The target was large ribosomal subunit protein uL22 from Candidatus Gottesmanbacteria, possibly just one domain of it.

Target sequence: MDYTATIKYIRTSPRKLRLVADAVRALPIERALGALLHVPQAAARPLADAISSAVANAKAKQADVSGLTFKTLEIGGGPVMKRYREVSRGQAHGYKKRMSHIRVVLTDEHKSETVTKRVT

Starting nanobody, numbered sequentially along the chain: QVQLVESGGGLVQAGGSLRLSCAASGSSIEGSIVGWYRQAPGKQRELVATIFPKDYPVYADSVKGRFTISRDNAKNTVYLQMNSLKPEDTAVYYCRHWVDDDYDAYSYWGQGTQVTVSS

Modelled complex:
Amino acid sequence: MDYTATIKYIRTSPRKLRLVADAVRALPIERALGALLHVPQAAARPLADAISSAVANAKAKQADVSGLTFKTLEIGGGPVMKRYREVSRGQAHGYKKRMSHIRVVLTDEHKSETVTKRVT
Amino acid sequence: QVQLVESGGGLVQAGGSLRLSCAASGSSIEGSIVGWYRQAPGKQRELVATIFPKDYPVYADSVKGRFTISRDNAKNTVYLQMNSLKPEDTAVYYCRHWVDDDYDAYSYWGQGTQVTVSS
């Protein structure tokens, strides 16, 4: 069974979100959330929130959270926001900040194991 | 340019130990995410261990209790201490560094170091 959450219009860029997502995608859900607590980059909070929302949706359907793994952890590009930053005396410089969307799909199915990878 | 160089691989008997090193240049490993992966012949590359900021480690279940990841900021190097090695640990081991700064937001891979565990 799959459990989903989508969070849209995140102010952190897709590249920065994907960087952190790649670091945690291979982890069990509890370990991924624990690891994100130690990541100071702005990308950690939106990812943790999205994953926690998918976990909450799974809990609402009485899933065993300890058995959940990532089926999908995708970062999509959203609208580009034009932002201004004051960088010199009385002058603002324009820059662009692409918004992001996060799609999380958790599964409790097919925590596939090859017998050869288990020693006990 | 970011470069990662793994070393410390080799041939070892089951039950033995090895320490792998991942020396980084062109980027700082301090306060960053660094991981070790491995790939056995005919298998997909798999996560072995990751060290997160504040020296928070995470291990694959298959290596927990036997392997220890650590970093030395002064040497810009991450280590994987591998104890109680088993033939199943035979693989090419790769270091991966997630670099996030004002100019660069990539992950980089080393070329790998072969670990062979004989019985």

All structures and binding effects described here were computed, and none was measured.

The first round put tryptophan's smaller relative, tyrosine, in place of the nanobody's Trp98 in CDR3, and the calculation strongly disfavored it. Trp98 had rested against the target's helical residues Leu19 and Ala23 while hydrogen bonding to the Leu19 backbone. The variant could not be placed reliably on the target. Tyrosine has less ring surface and carries its hydrogen bond donor elsewhere, so it probably could not fill both roles.

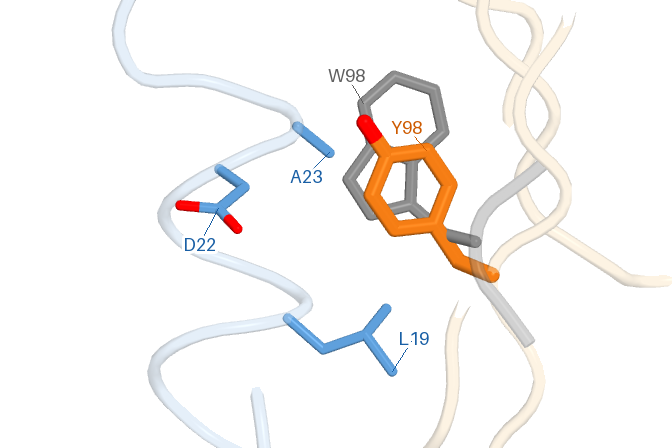
Tyrosine (new side chain, orange) in place of Trp98 (old side chain, gray), with target residues Leu19, Asp22 and Ala23 in blue. Dashes in these pictures mark polar contacts in a single prediction; some don't hold up in repeat predictions, and the text doesn't count them.

Glutamate in place of Asp100, also in CDR3, was disfavored. The parent's aspartate formed a salt bridge with target Lys16 and touched Leu19 and Gln41, whereas glutamate kept only the Gln41 contact. The charge was unchanged, which suggests that the extra methylene moved the carboxylate out of position. New contacts from binder Ile33 to target Val39 and from binder Asp104 to target Arg15 did not make up the difference.

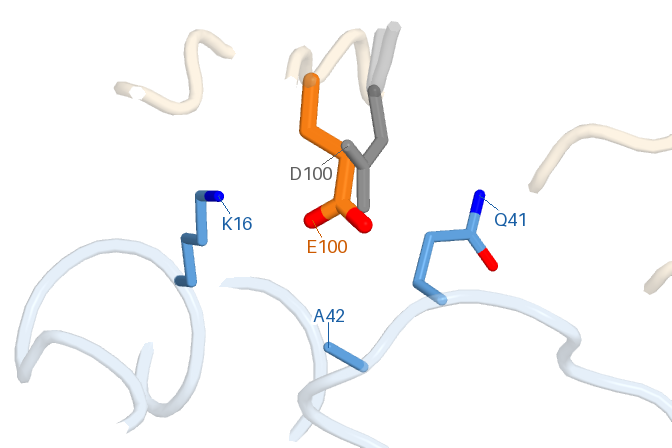
Glutamate in place of Asp100 near target Lys16, Gln41 and Ala42, with the old binder laid onto the new pose.

Next came isoleucine in place of Ser107 in CDR3, which the calculation disfavored by a wide margin. Serine had only grazed target Leu19. A greasy side chain beside a leucine might look attractive, but no trustworthy pose emerged. The serine's faint contact does not explain this, though the bulkier, branched isoleucine may have crowded the site or reshaped the loop.

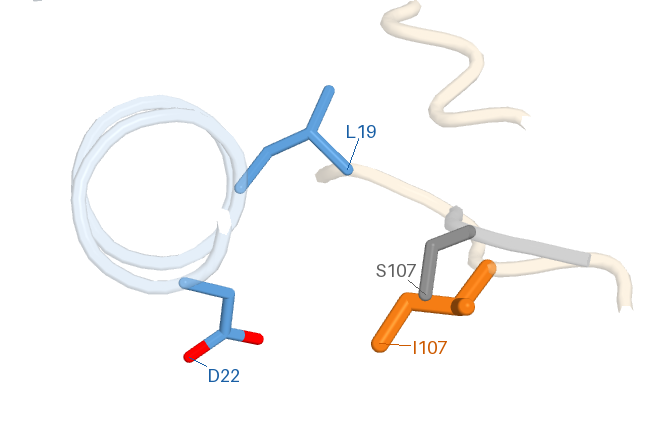
Isoleucine in place of Ser107 near target Leu19 and Asp22, with the variant laid onto the parent's pose.

Arginine in place of Tyr56, in CDR2, was heavily disfavored. The tyrosine lay against Gly34, Ala35 and His38 on a target helix, where the small glycine and alanine leave a shallow surface suited to a flat ring. A flexible, charged chain is presumably a poor substitute there, and the variant had no dependable pose.

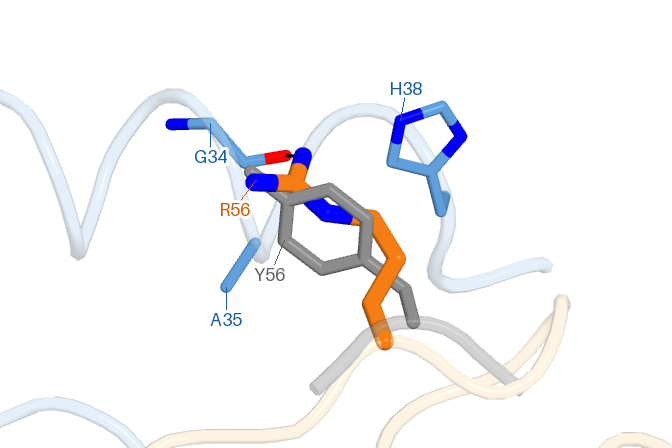
Arginine in place of Tyr56, beside target Gly34, Ala35 and His38.

The calculation also disfavored histidine in place of Tyr56, though less severely. Histidine stayed against target His38 but lost Gly34 and Ala35, and the nanobody shifted on the target. Aromaticity alone was apparently insufficient, perhaps because the smaller, more polar ring covered too little of the helix.

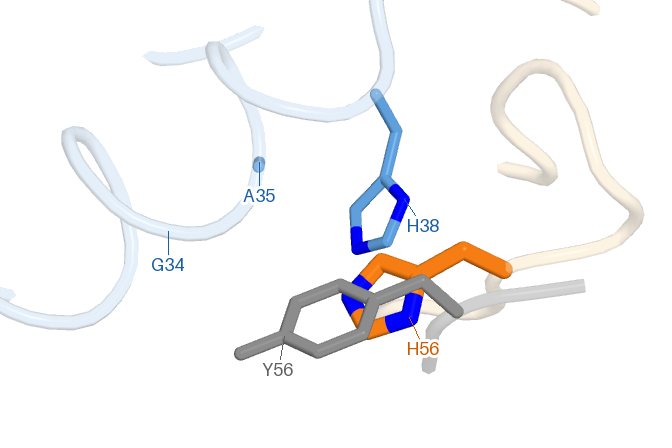
Histidine in place of Tyr56, with target Gly34, Ala35 and His38.

Lysine in place of Arg96, at the base of CDR3, was favored by the calculation. Both residues formed a salt bridge with target Asp22, so the differences lay around them. Binder Trp98 traded its hydrogen bond to the Leu19 backbone for one to Asp22, binder Ala105 came against Leu19, and binder Pro53 lost touch with target Pro40. The slimmer lysine may have left room for Trp98 to share the aspartate. This design became the parent, and Lys96 was carried into all later rounds.

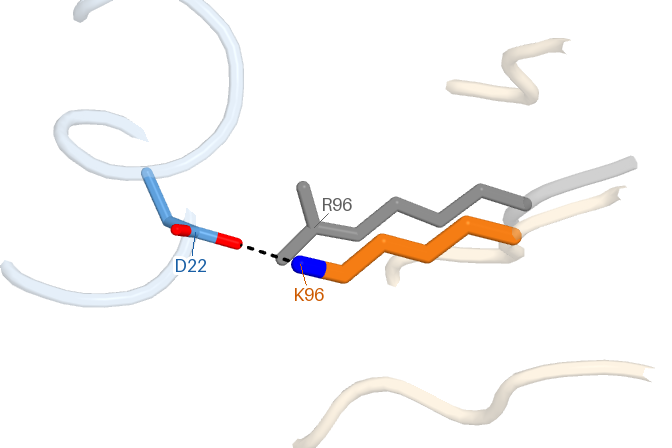
Lysine in place of Arg96, next to target Asp22.

With asparagine in place of Phe52 in CDR2, the design was strongly disfavored. The phenyl ring had nestled among the target's Val24, Leu27 and Ala35, a hydrophobic patch made of two helices and the loop between them. A short polar amide would cover little of that patch and find few hydrogen bond partners, which probably explains why the variant had no reliable placement.

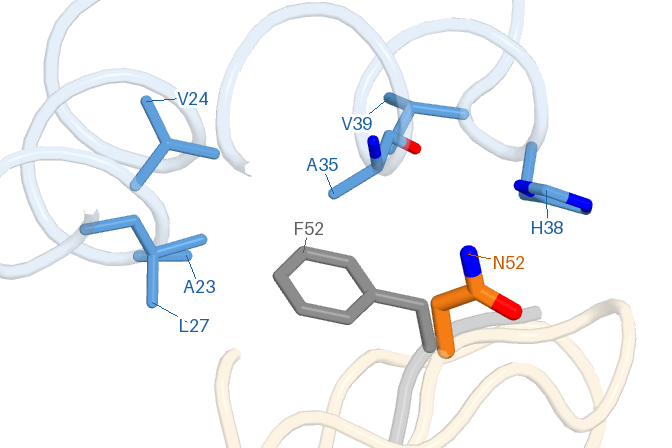
Asparagine in place of Phe52 near target Ala23, Val24, Leu27, Ala35, His38 and Val39, with the variant laid onto the parent's pose.

Isoleucine in place of Tyr56 was disfavored. In this parent the tyrosine contacted target Ala35 and His38, and isoleucine held on to His38 alone. Elsewhere, binder Pro53 met target Pro40 and binder Asp100 met target Gln41, without rescuing the design. Hydrophobic character seemed unable to stand in for the ring's reach and shape.

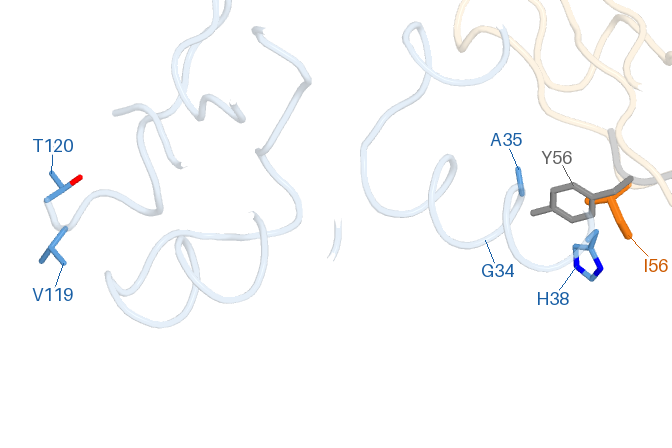
Isoleucine in place of Tyr56, with target Gly34, Ala35, His38, Val119 and Thr120.

Glutamate in place of Asp104, in CDR3, was neither favored nor disfavored. Aspartate had leaned on target Arg15 and formed a salt bridge with it, while glutamate made only marginal contact. Losing that bridge had no evident cost, perhaps because water competes well for ion pairs at the edge of an interface. The parent kept Asp104.

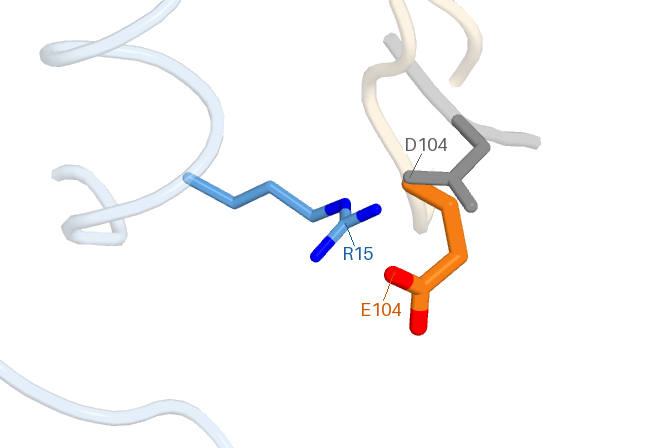
Glutamate in place of Asp104, near target Arg15.

The calculation was similarly indifferent to tyrosine in place of Asp104. This edit removed the negative charge and the Arg15 interaction, leaving a ring that just brushed target Lys16. Binder Pro53 gained contact with target Pro40, and framework residue Val58 with target Arg31. Those gains might have offset a small loss, or position 104 might simply have mattered little. The edit was not kept.

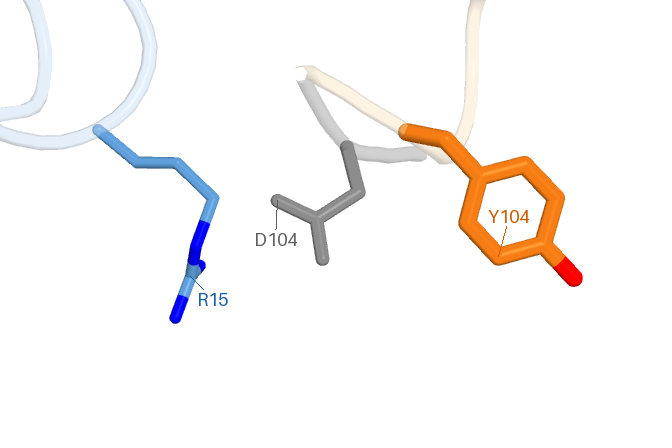
Tyrosine in place of Asp104, shown with target Arg15.

Phenylalanine in place of Tyr106 in CDR3 came out about even with the parent. Tyrosine had lain against target Arg15, whereas phenylalanine only skimmed Arg15 and Leu19. Neither the hydroxyl nor the closer contact appeared essential, and the parent stayed as it was.

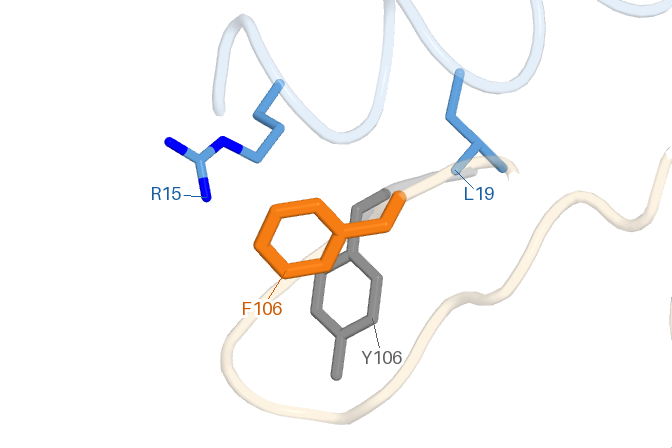
Phenylalanine in place of Tyr106, near target Arg15 and Leu19.

Asparagine in place of Asp104 also drew no preference from the calculation. Being nearly the same shape as aspartate but neutral, it was a fairly clean test of charge. The salt bridge disappeared and only a faint touch on target Arg15 remained. Together with the glutamate and tyrosine results, this suggested that the bridge added little to predicted binding. Asp104 again stayed.

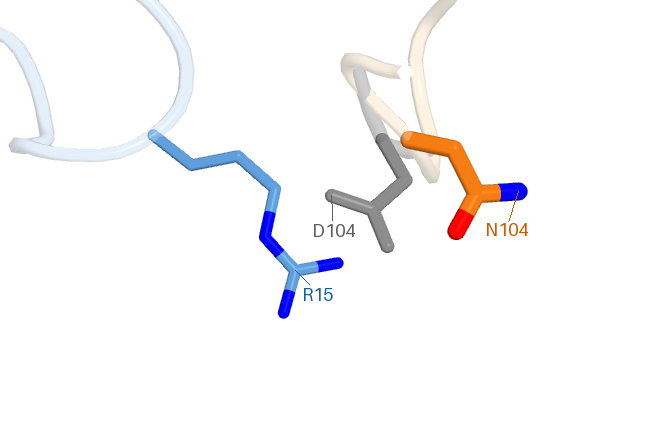
Asparagine in place of Asp104, beside target Arg15.

Glutamine in place of Tyr56 was sharply disfavored. It kept contact with target His38 and gave up Ala35, while binder Asp100 picked up target Gln41. Isoleucine had made the same contacts from this position with a smaller penalty, so contacts alone do not explain the severity. A polar amide may be less comfortable on this surface.

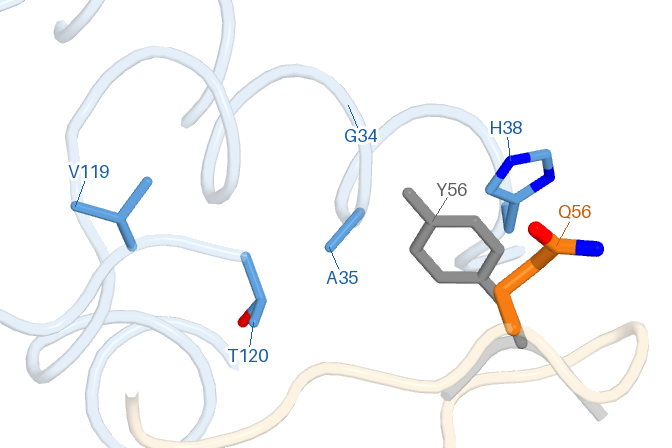
Glutamine in place of Tyr56, with target Gly34, Ala35, His38, Val119 and Thr120.

For arginine in place of Lys54 in CDR2, the result was essentially neutral. Lysine had been only loosely in touch with target Leu37 and His38, and arginine made a hydrogen bond to the Leu37 backbone. That bond may have been worth no more than the cost of pinning down a flexible, well-hydrated side chain. The edit was not carried forward.

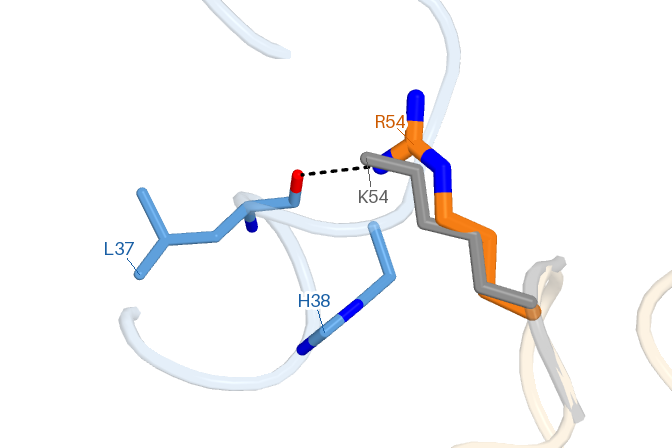
Arginine in place of Lys54, near target Leu37 and His38.

Arginine in place of Tyr56, now on the Lys96 parent, was once more strongly disfavored. This time there was a pose to inspect, in which arginine touched target His38 but missed Ala35. The Pro53 contact with target Pro40 and the Asp100 contact with target Gln41 both appeared, yet did not compensate. Length evidently did not guarantee coverage of the helix.

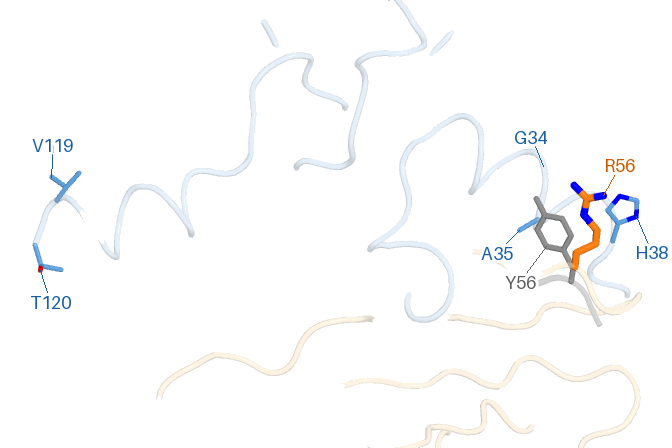
Arginine in place of Tyr56, with target Gly34, Ala35, His38, Val119 and Thr120.

The calculation disfavored methionine in place of Tyr56, though not as heavily as arginine. Methionine preserved the contacts with both target Ala35 and His38, and binder Pro53 gained target Pro40. Touching the same residues was therefore not enough. A thin, flexible chain probably covered them less well than a broad, rigid ring.

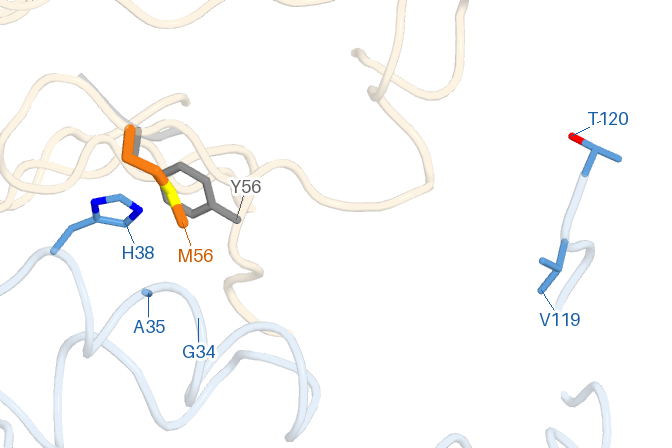
Methionine in place of Tyr56, alongside target Gly34, Ala35, His38, Val119 and Thr120.

Threonine in place of Tyr56 was disfavored by a large margin. It reached target His38 but not Ala35, and again the contacts from Pro53 to target Pro40 and from Asp100 to target Gln41 appeared. Short and polar, threonine plausibly offered the least nonpolar surface to a patch where tyrosine had offered a great deal.

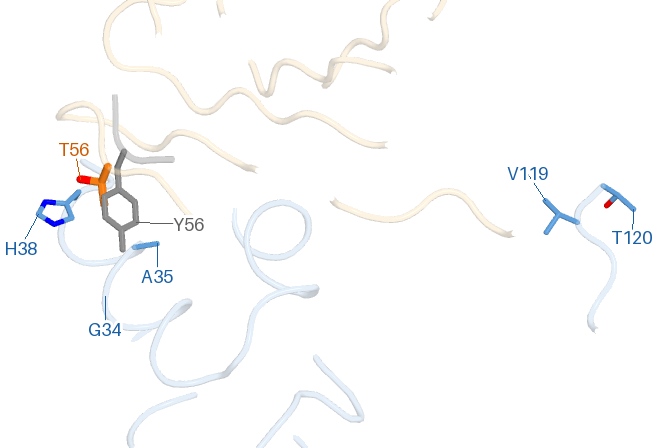
Threonine in place of Tyr56, with target Gly34, Ala35, His38, Val119 and Thr120.

Arginine in place of Asp101, in CDR3, was favored, and the edit was kept. Aspartate had hardly contacted target Lys16, whereas the new residue hydrogen bonded to Lys16 through its own backbone. Binder Pro53 regained target Pro40 and Asp100 regained target Gln41, although both contacts had also appeared in disfavored variants. Charge pairing does not explain the result, since the edit added a positive residue near a lysine. More likely, it let the loop settle differently and present its backbone to the target.

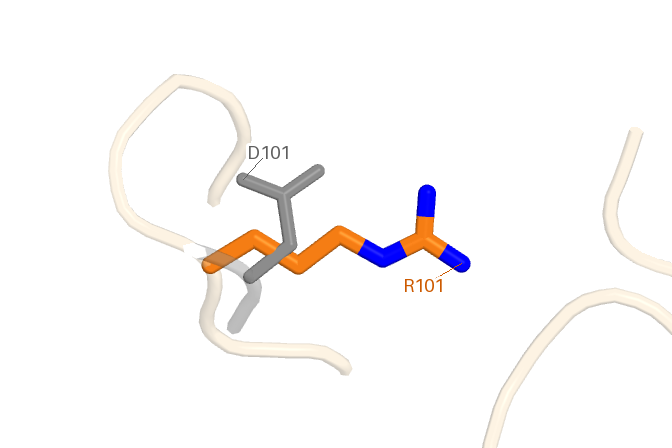
Arginine in place of Asp101, with no target residue close enough to be drawn.

The best design overall carried lysine in place of Arg96 and arginine in place of Asp101. The calculation favored it strongly over the starting nanobody, although confidence in its predicted interface was only moderate.

Final sequence: QVQLVESGGGLVQAGGSLRLSCAASGSSIEGSIVGWYRQAPGKQRELVATIFPKDYPVYADSVKGRFTISRDNAKNTVYLQMNSLKPEDTAVYYCKHWVDRDYDAYSYWGQGTQVTVSS

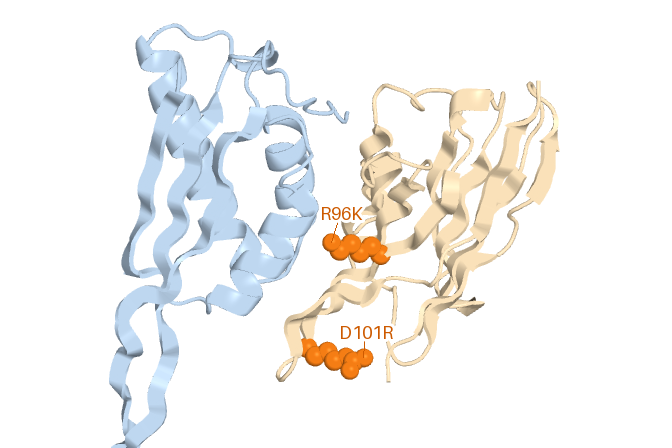
The whole final complex, with the target in pale blue, the binder in pale orange and the side chains that differ from the start as orange spheres.

For this target, the predictions favored large aromatic side chains on the nonpolar faces of its helices. The binder's Phe52 covered the patch around target Val24, Leu27 and Ala35, Tyr56 lay across Gly34, Ala35 and His38, and Trp98 covered Leu19 and Ala23. No replacement tried at these positions matched the original. At position 56, histidine, isoleucine and methionine cost less than arginine, glutamine and threonine, but all fell short of tyrosine.

Among the charged positions, the predictions favored precise fit: lysine over arginine at 96, sharing target Asp22 with Trp98, and aspartate over glutamate at 100, facing target Lys16. Arginine was preferred to aspartate at 101, apparently for its effect on the loop. Binder positions 54, 104 and 106 tolerated the edits tried, and neither the salt bridge from 104 to target Arg15 nor a hydrogen bond from 54 to target Leu37 brought a clear advantage. The changes to avoid, according to the predictions, were shrinking or removing the key aromatic rings, lengthening Asp100, and putting a bulky branched residue such as isoleucine in place of the small Ser107.